Scientist: The starting design is a 74-residue minibinder against a DUF7253 domain-containing protein from unclassified Caudoviricetes.

Target: MSKFSGKLGFVTTVESEEGVYLEERKEVPAKGFLRRISNRYKNSDSVNTNLRLSNEVSVIATPWMNNHLMDLRYVVWKGSKWEVQSVSIDPPRVTINLGGLYAHV

Starting binder: DEIEELLAELRALRPEFSDPYIQQFIERMIDYIKSKRKGKKPKLTIKFGEDNKIIRELYKIFIKILDAIEKEKQ

Modelled complex:
């Protein structure tokens, strides 16, 4: 487990014109801890390609974060945006499971 | 009291949905709240997939209940 310092990316969709939707993004600084979680897949034909690593970030949740948690989409870490796959509500913390790179444009 | 009224709202909402995932999510929220009120440390995991407007509205109710529980402890 190592220290984490990065940003949480919250994305909402707003209608700018009839039938036209835009994304609004808000990035909030966050500190906490990060750990790597190794995942192993049973049905793979290759041992080396079966080992997957994912990262888990645990941060202290503010009231604002709790209210907007359903808008959390990515975490900015090491210069890249990482997709949020799930969150766990564990007061006073929120645990965020990261997947691959966030690719929404 | 406020918490029991909100829990009754959640319980009443569960049969209004035919989607088993939504019903299960409501049940997990109720179980989390009951466990939290008993002084336990429950954990609720929310998987992110396609946006679901119903899940977002249910989450708002859930947060209101959690805030009310915190006010009880003060």
């Amino acid at each position: 487990m190592s220290k984490f310092s990065g940003k949480l990316g919250f994305v909402t969709t707003v209608e700018s014109e009839e039938g036209v939707y835009l994304e609004e993004r808000k990035e909030v600084p966050a500190k906490g801890f990060l750990r790597r979680i190794s995942n192993r897949y049973k049905n793979s034909d290759s041992v080396n390609t079966n080992l997957r690593l994912s990262n888990e970030v645990s941060v202290i949740a503010t009231p604002w974060m709790n209210n907007h948690l359903m808008d959390l989409r990515y975490v900015v870490w090491k210069g890249s945006k990482w997709e949020v796959q799930s969150v766990s509500i564990d007061p006073p913390r929120v645990t965020i499971n990261l997947g691959g790179l966030y690719a929404h444009v | 009291d406020e918490i029991e009224e909100l829990l009754a709202e959640l319980r009443a909402l569960r049969p209004e949905f035919s989607d088993p995932y939504i019903q299960q999510f409501i049940e997990r929220m109720i179980d989390y709240i009951k466990s939290k009120r008993k002084g336990k440390k429950p954990k609720l995991t929310i998987k992110f997939g396609e946006d679901n407007k119903i899940i977002r509205e249910l989450y708002k109710i859930f947060i209101k209940i959690l805030d009310a529980i915190e006010k009880e402890k003060q």

How does it sit?

Colleague: Every structure and outcome here is a computed prediction, not a laboratory measurement. The binder lays a strand alongside a target strand, with its Leu44, Ile46 and Phe48 making backbone hydrogen bonds to target Ile89, Val87 and Gln85. Binder Ile46, Phe48, Arg56 and Tyr59 gather around target Met70.

Scientist: Does giving the binder arginine in place of Lys43 and leucine in place of Ile46 improve binding?

Colleague: No, predicted binding is worse. The loop arginine adds a hydrogen bond to target Ser88, but leucine in the strand loses isoleucine's packing against target Met70 and Ile89. Side-chain shape may matter there. The start remains the running best.

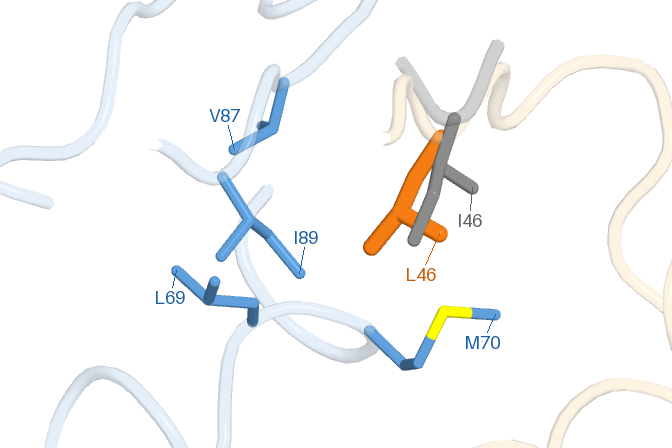
Leucine in place of binder Ile46 near target Met70, Val87 and Ile89, with the old side chain gray, the new one orange and target residues blue. Throughout, dashed lines are the polar contacts of just the one model drawn; the description keeps to bonds found in a majority of the models.

Scientist: What consequence does lysine in place of Tyr32, with phenylalanine in place of Leu44, have for binding?

Colleague: Modelled binding becomes weaker. On the binder's second helix, lysine trades a light touch on target Ile89 and Pro91 for a salt bridge to target Asp90. Phenylalanine keeps the backbone bond, while binder Tyr59 loses target Leu69. The new charge pair is not enough to carry this mutant.

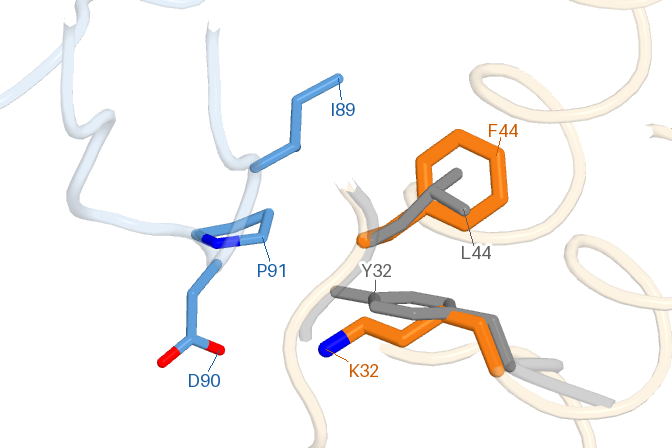
Lysine in place of binder Tyr32 and phenylalanine in place of Leu44, beside target Ile89, Asp90 and Pro91.

Scientist: Is it true that tyrosine in place of both Ile46 and Phe48 would leave binding unaffected?

Colleague: No, binding is expected to drop sharply. The mutant cannot be placed reliably, so its contacts are unknown. Both original residues rest on nonpolar target side chains, where burying hydroxyl groups could be costly.

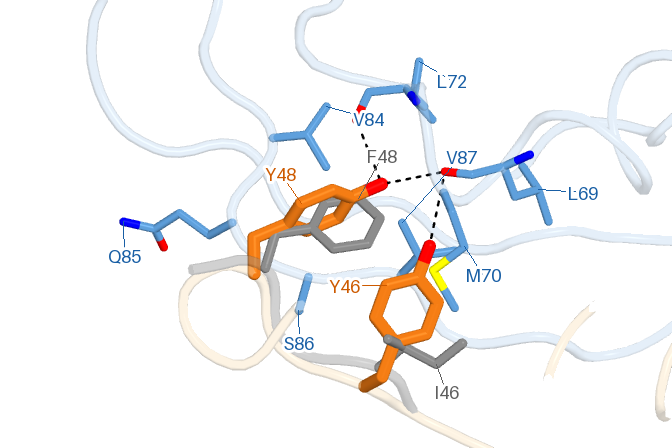
Tyrosine in place of binder Ile46 and Phe48, near target Met70, Val84 and Val87.

Scientist: Does alanine in place of Pro42, with phenylalanine in place of Tyr59, weaken or strengthen the association?

Colleague: It weakens the predicted association. Loop position 42 only grazes the target either way. On the binder's third helix, phenylalanine keeps the nonpolar contacts but loses both the packing against target Asn66 and the hydrogen bond to its backbone, suggesting that tyrosine's hydroxyl is useful.

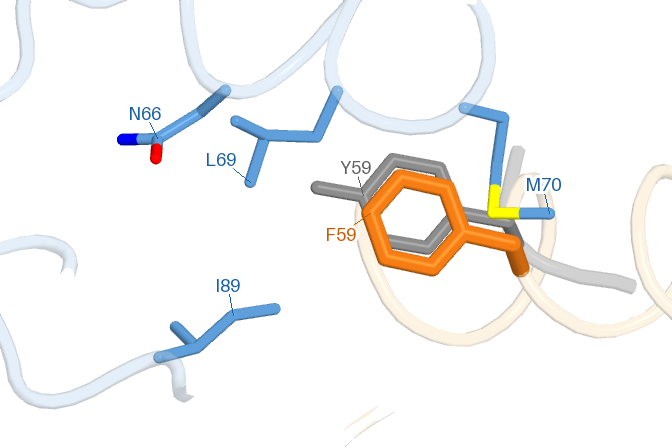
Phenylalanine in place of binder Tyr59, among target Asn66, Leu69, Met70 and Ile89.

Scientist: With leucine in place of Phe48 and asparagine in place of Gly49, does the mutant bind more tightly than the running best?

Colleague: Yes, it is predicted to bind more tightly. Leucine preserves the ring's contacts with target Met70, Val84 and Val87. Asparagine adds a backbone hydrogen bond to target Gln85, where glycine has no lasting contact. A less flexible loop may extend the strand pairing, though neither substitution is tested alone. Both carry forward.

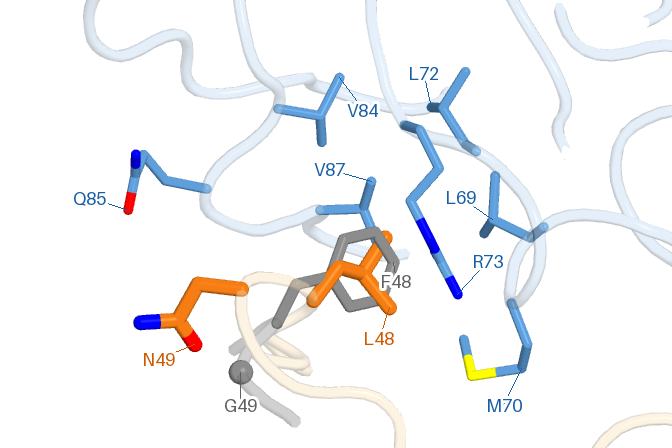
Leucine in place of binder Phe48 and asparagine in place of Gly49, near target Met70, Val84, Gln85 and Val87.

Scientist: Is the mutant with tryptophan in place of Lys43 and leucine in place of Ile46 a stronger binder?

Colleague: No, it is modelled as far weaker. Tryptophan gives up lysine's contact with target Asp90 and merely brushes the neighbouring strand. Leucine lies against target Val87 and Ile89 but again lets go of Met70.

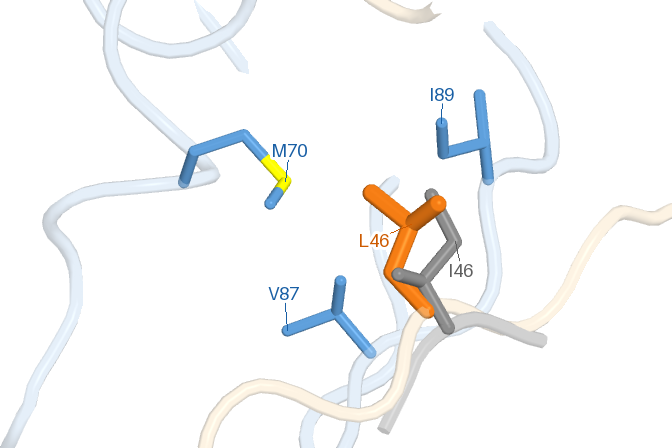
Leucine in place of binder Ile46, with target Met70, Val87 and Ile89.

Scientist: Does leucine in place of Tyr59, with asparagine in place of Phe62, improve binding?

Colleague: No, computed binding worsens. Leucine retains target Met70 but loses Asn66 and Leu69, and asparagine hardly reaches target Ile89, which phenylalanine covers. The smaller side chains probably leave this helix face underfilled.

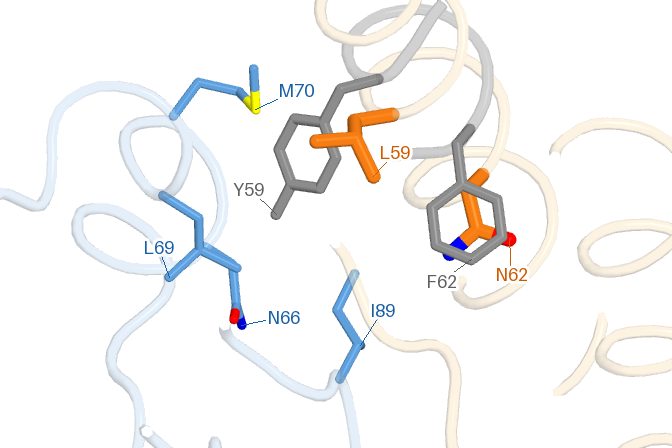
Leucine in place of binder Tyr59 and asparagine in place of Phe62, near target Asn66, Leu69, Met70 and Ile89.

Scientist: What happens to binding with phenylalanine in place of Tyr32 and arginine in place of Lys43?

Colleague: Predicted binding becomes stronger. In the running best, Tyr32 hydrogen-bonds to the backbone of target Ile89; phenylalanine instead nestles against that residue and target Pro91. Arginine keeps contact with target Asp90, adding a salt bridge to target Glu56 and a hydrogen bond to target Ser88. Either substitution could be responsible, and both join the running best.

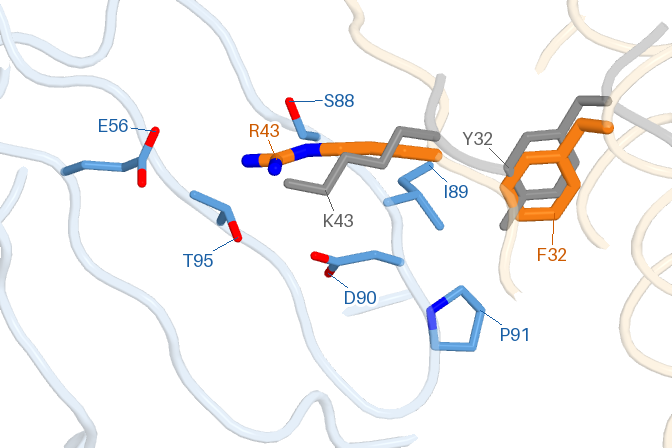
Phenylalanine in place of binder Tyr32 and arginine in place of Lys43, with target Glu56, Ser88, Ile89, Asp90 and Pro91.

Scientist: Would glutamine in place of Arg43 and isoleucine in place of Leu44 leave binding unaffected?

Colleague: Yes, essentially unaffected in the prediction. Glutamine keeps the bond to target Ser88 but loses Glu56 and Asp90, while isoleucine adds packing against target Ile89. The loss and gain may cancel, and neither substitution is kept.

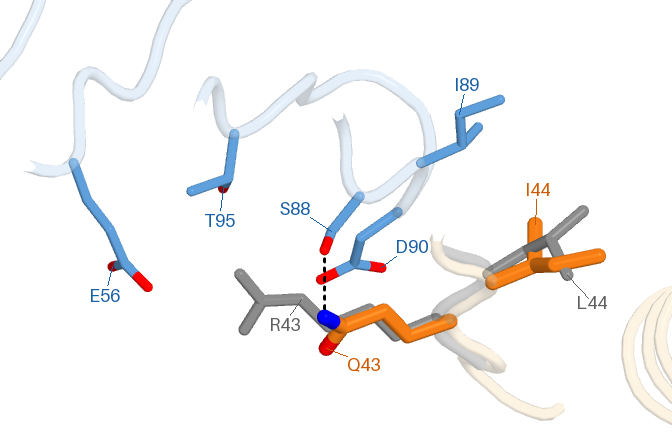
Glutamine in place of binder Arg43 and isoleucine in place of Leu44, near target Glu56, Ser88, Ile89 and Asp90.

Scientist: Does tyrosine in place of Thr45, with threonine in place of Asn49, weaken or strengthen the association?

Colleague: It is predicted to do neither. Tyrosine exchanges a hydrogen bond to target Ser88 for contact with Ser86. Threonine at 49 retains the backbone bond to target Gln85, so that bond does not require asparagine. The running best stands.

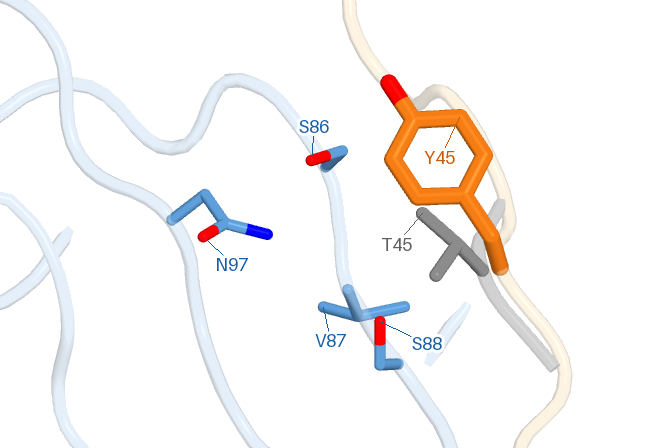
Tyrosine in place of binder Thr45, beside target Ser86, Val87 and Ser88.

Scientist: With lysine in place of Arg43 and leucine in place of Tyr59, is binding tighter than in the running best?

Colleague: No, modelled binding is weaker. Lysine loses target Glu56 and Ser88, and leucine again loses target Asn66 and Leu69. Packing shifts elsewhere too, with binder Ile46 leaving target Met70, so the cost may be shared.

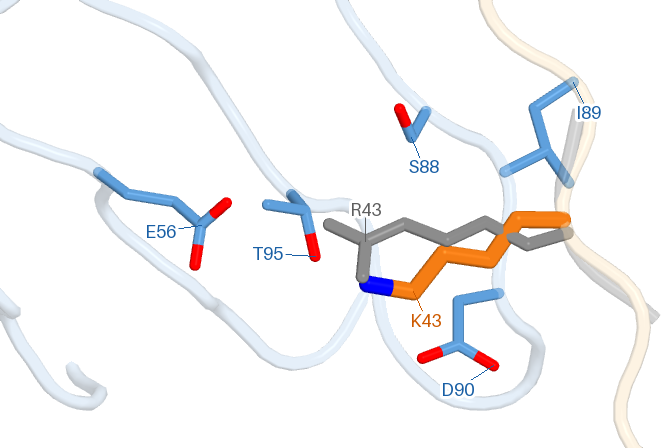
Lysine in place of binder Arg43, near target Glu56, Ser88 and Asp90.

Scientist: Does arginine in place of Asn52, with alanine in place of Ile65, make a stronger binder?

Colleague: Yes, it is predicted to be stronger, and both carry forward. Neither position, in the loop and third helix respectively, holds a steady contact before or after. Binder Lys36 gains contact with target Pro91, while binder Arg43 loses its hydrogen bond to target Ser88. These contacts do not explain the improvement.

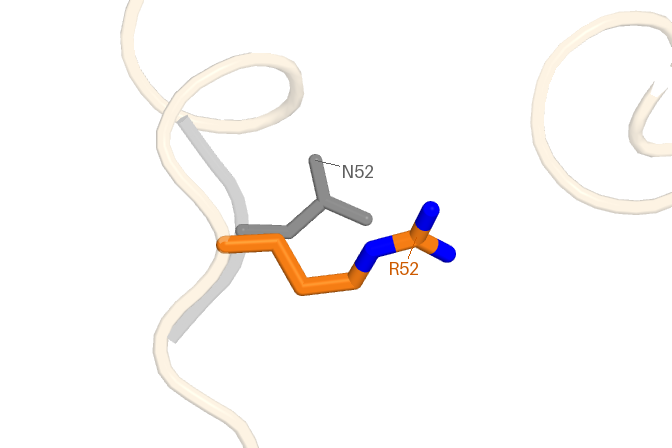
Arginine in place of binder Asn52, with no target residue near enough to draw.

Scientist: Does leucine in place of Arg43, with phenylalanine in place of Leu44, improve binding?

Colleague: No, predicted binding is much worse. Leucine cannot form the salt bridge that arginine now makes with target Asp90. Phenylalanine gains packing against target Ile89, but binder Phe32 loses target Pro91 and binder Asn49 loses its bond to target Gln85. Both ends of the pairing appear disturbed.

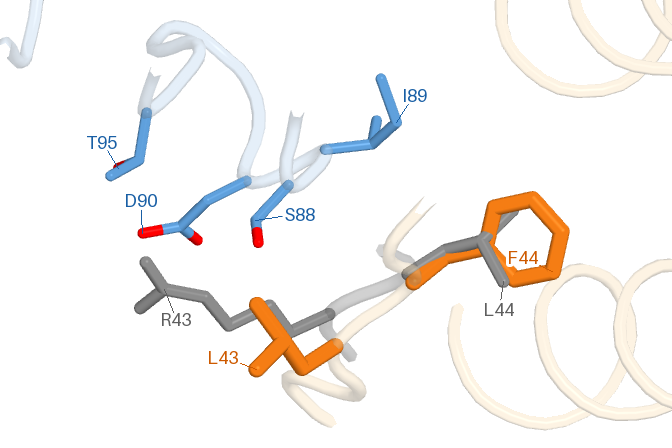
Leucine in place of binder Arg43 and phenylalanine in place of Leu44, beside target Ser88, Ile89 and Asp90.

Scientist: What follows from arginine in place of Lys36 and lysine in place of Arg43?

Colleague: Computed binding is about unchanged, so neither is kept. Arginine at 36 only skims target Pro91, which binder Leu66 now contacts. Lysine at 43 still rests against target Ser88 and Asp90 without the salt bridge, suggesting that the bridge is dispensable here.

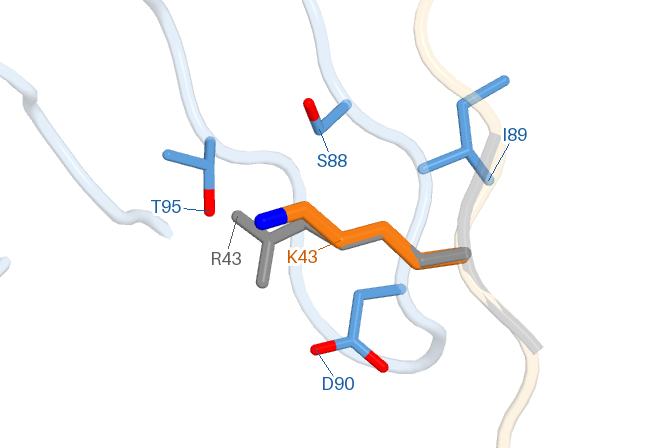
Lysine in place of binder Arg43, with target Ser88, Ile89 and Asp90.

Scientist: Is it true that asparagine in place of Leu48 and tyrosine in place of the binder's Arg56 would leave binding unaffected?

Colleague: No, expected binding falls steeply. Polar asparagine abandons target Met70, Val84 and Val87. Tyrosine still touches target Met70 but loses the hydrogen bond to its backbone and the salt bridge to target Asp71. The links from binder Asn49 to target Gln85 and binder Asp51 to target Arg73 also disappear. Nonpolar and polar losses probably both contribute.

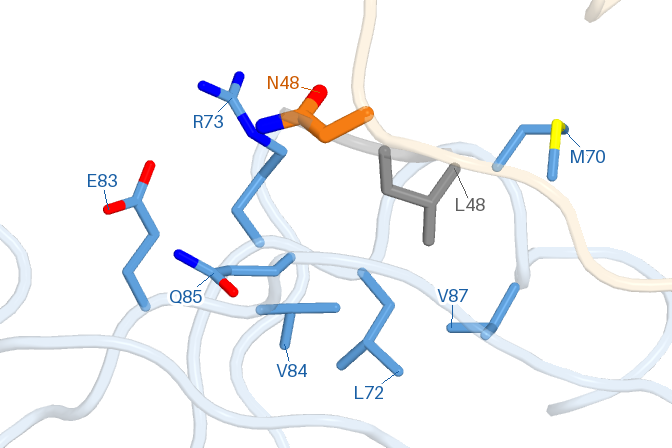
Asparagine in place of binder Leu48, near target Met70, Val84, Gln85 and Val87.

Scientist: Does proline in place of Arg43, with arginine in place of Tyr59, weaken or strengthen the association?

Colleague: It greatly weakens the predicted association, and no trustworthy arrangement emerges. Proline might distort the approach to the binder's strand, and arginine would bring charge to where tyrosine meets target Leu69 and Met70, but both explanations are conjecture.

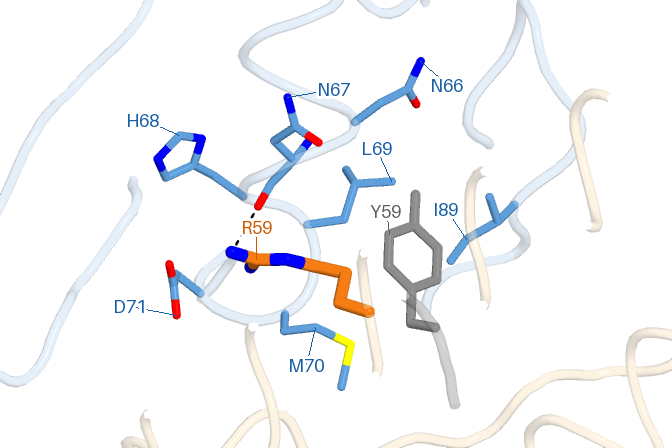
Arginine in place of binder Tyr59, near target Asn66, Leu69 and Met70.

Scientist: Which design is best overall?

Colleague: The one carrying Phe32, Arg43, Leu48, Asn49, Arg52 and Ala65. It is predicted to bind far better than the start, with a confidently modelled interface.

Its sequence: DEIEELLAELRALRPEFSDPYIQQFIERMIDFIKSKRKGKKPRLTIKLNEDRKIIRELYKIFIKALDAIEKEKQ

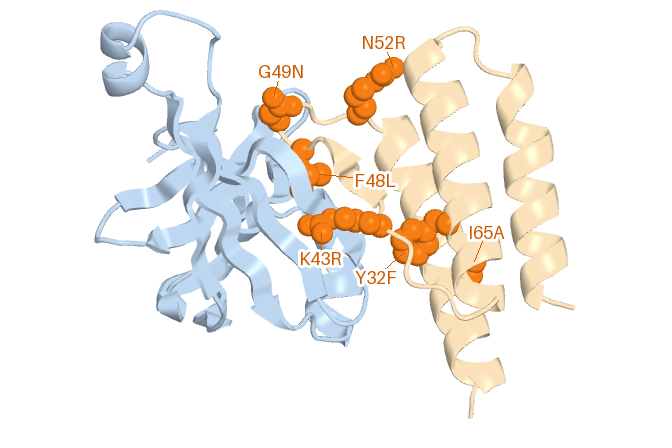
The final complex, with the target pale blue, the binder pale orange and side chains that differ from the start as orange spheres.

Scientist: What does this target want from a binder?

Colleague: The predictions favor backbone pairing from binder positions 44, 46, 48 and 49 to target Ile89, Val87 and Gln85, beside a nonpolar cluster around target Met70. Because substitutions come in pairs, individual preferences are inferences. The cluster appears to suit isoleucine at binder position 46, leucine at 48, and tyrosine at 59, whose hydroxyl can reach the backbone of target Asn66. Around it, the favored design sets Arg56 against target Asp71, Phe32 against target Ile89 and Pro91, and a long polar side chain at 43 near target Ser88 and Asp90.

Binder positions 45 and 49 seem to allow some variety. The predictions argue against replacing Ile46 or Tyr59, and against polar groups at 48, phenylalanine at 44, and tryptophan, leucine or proline at 43.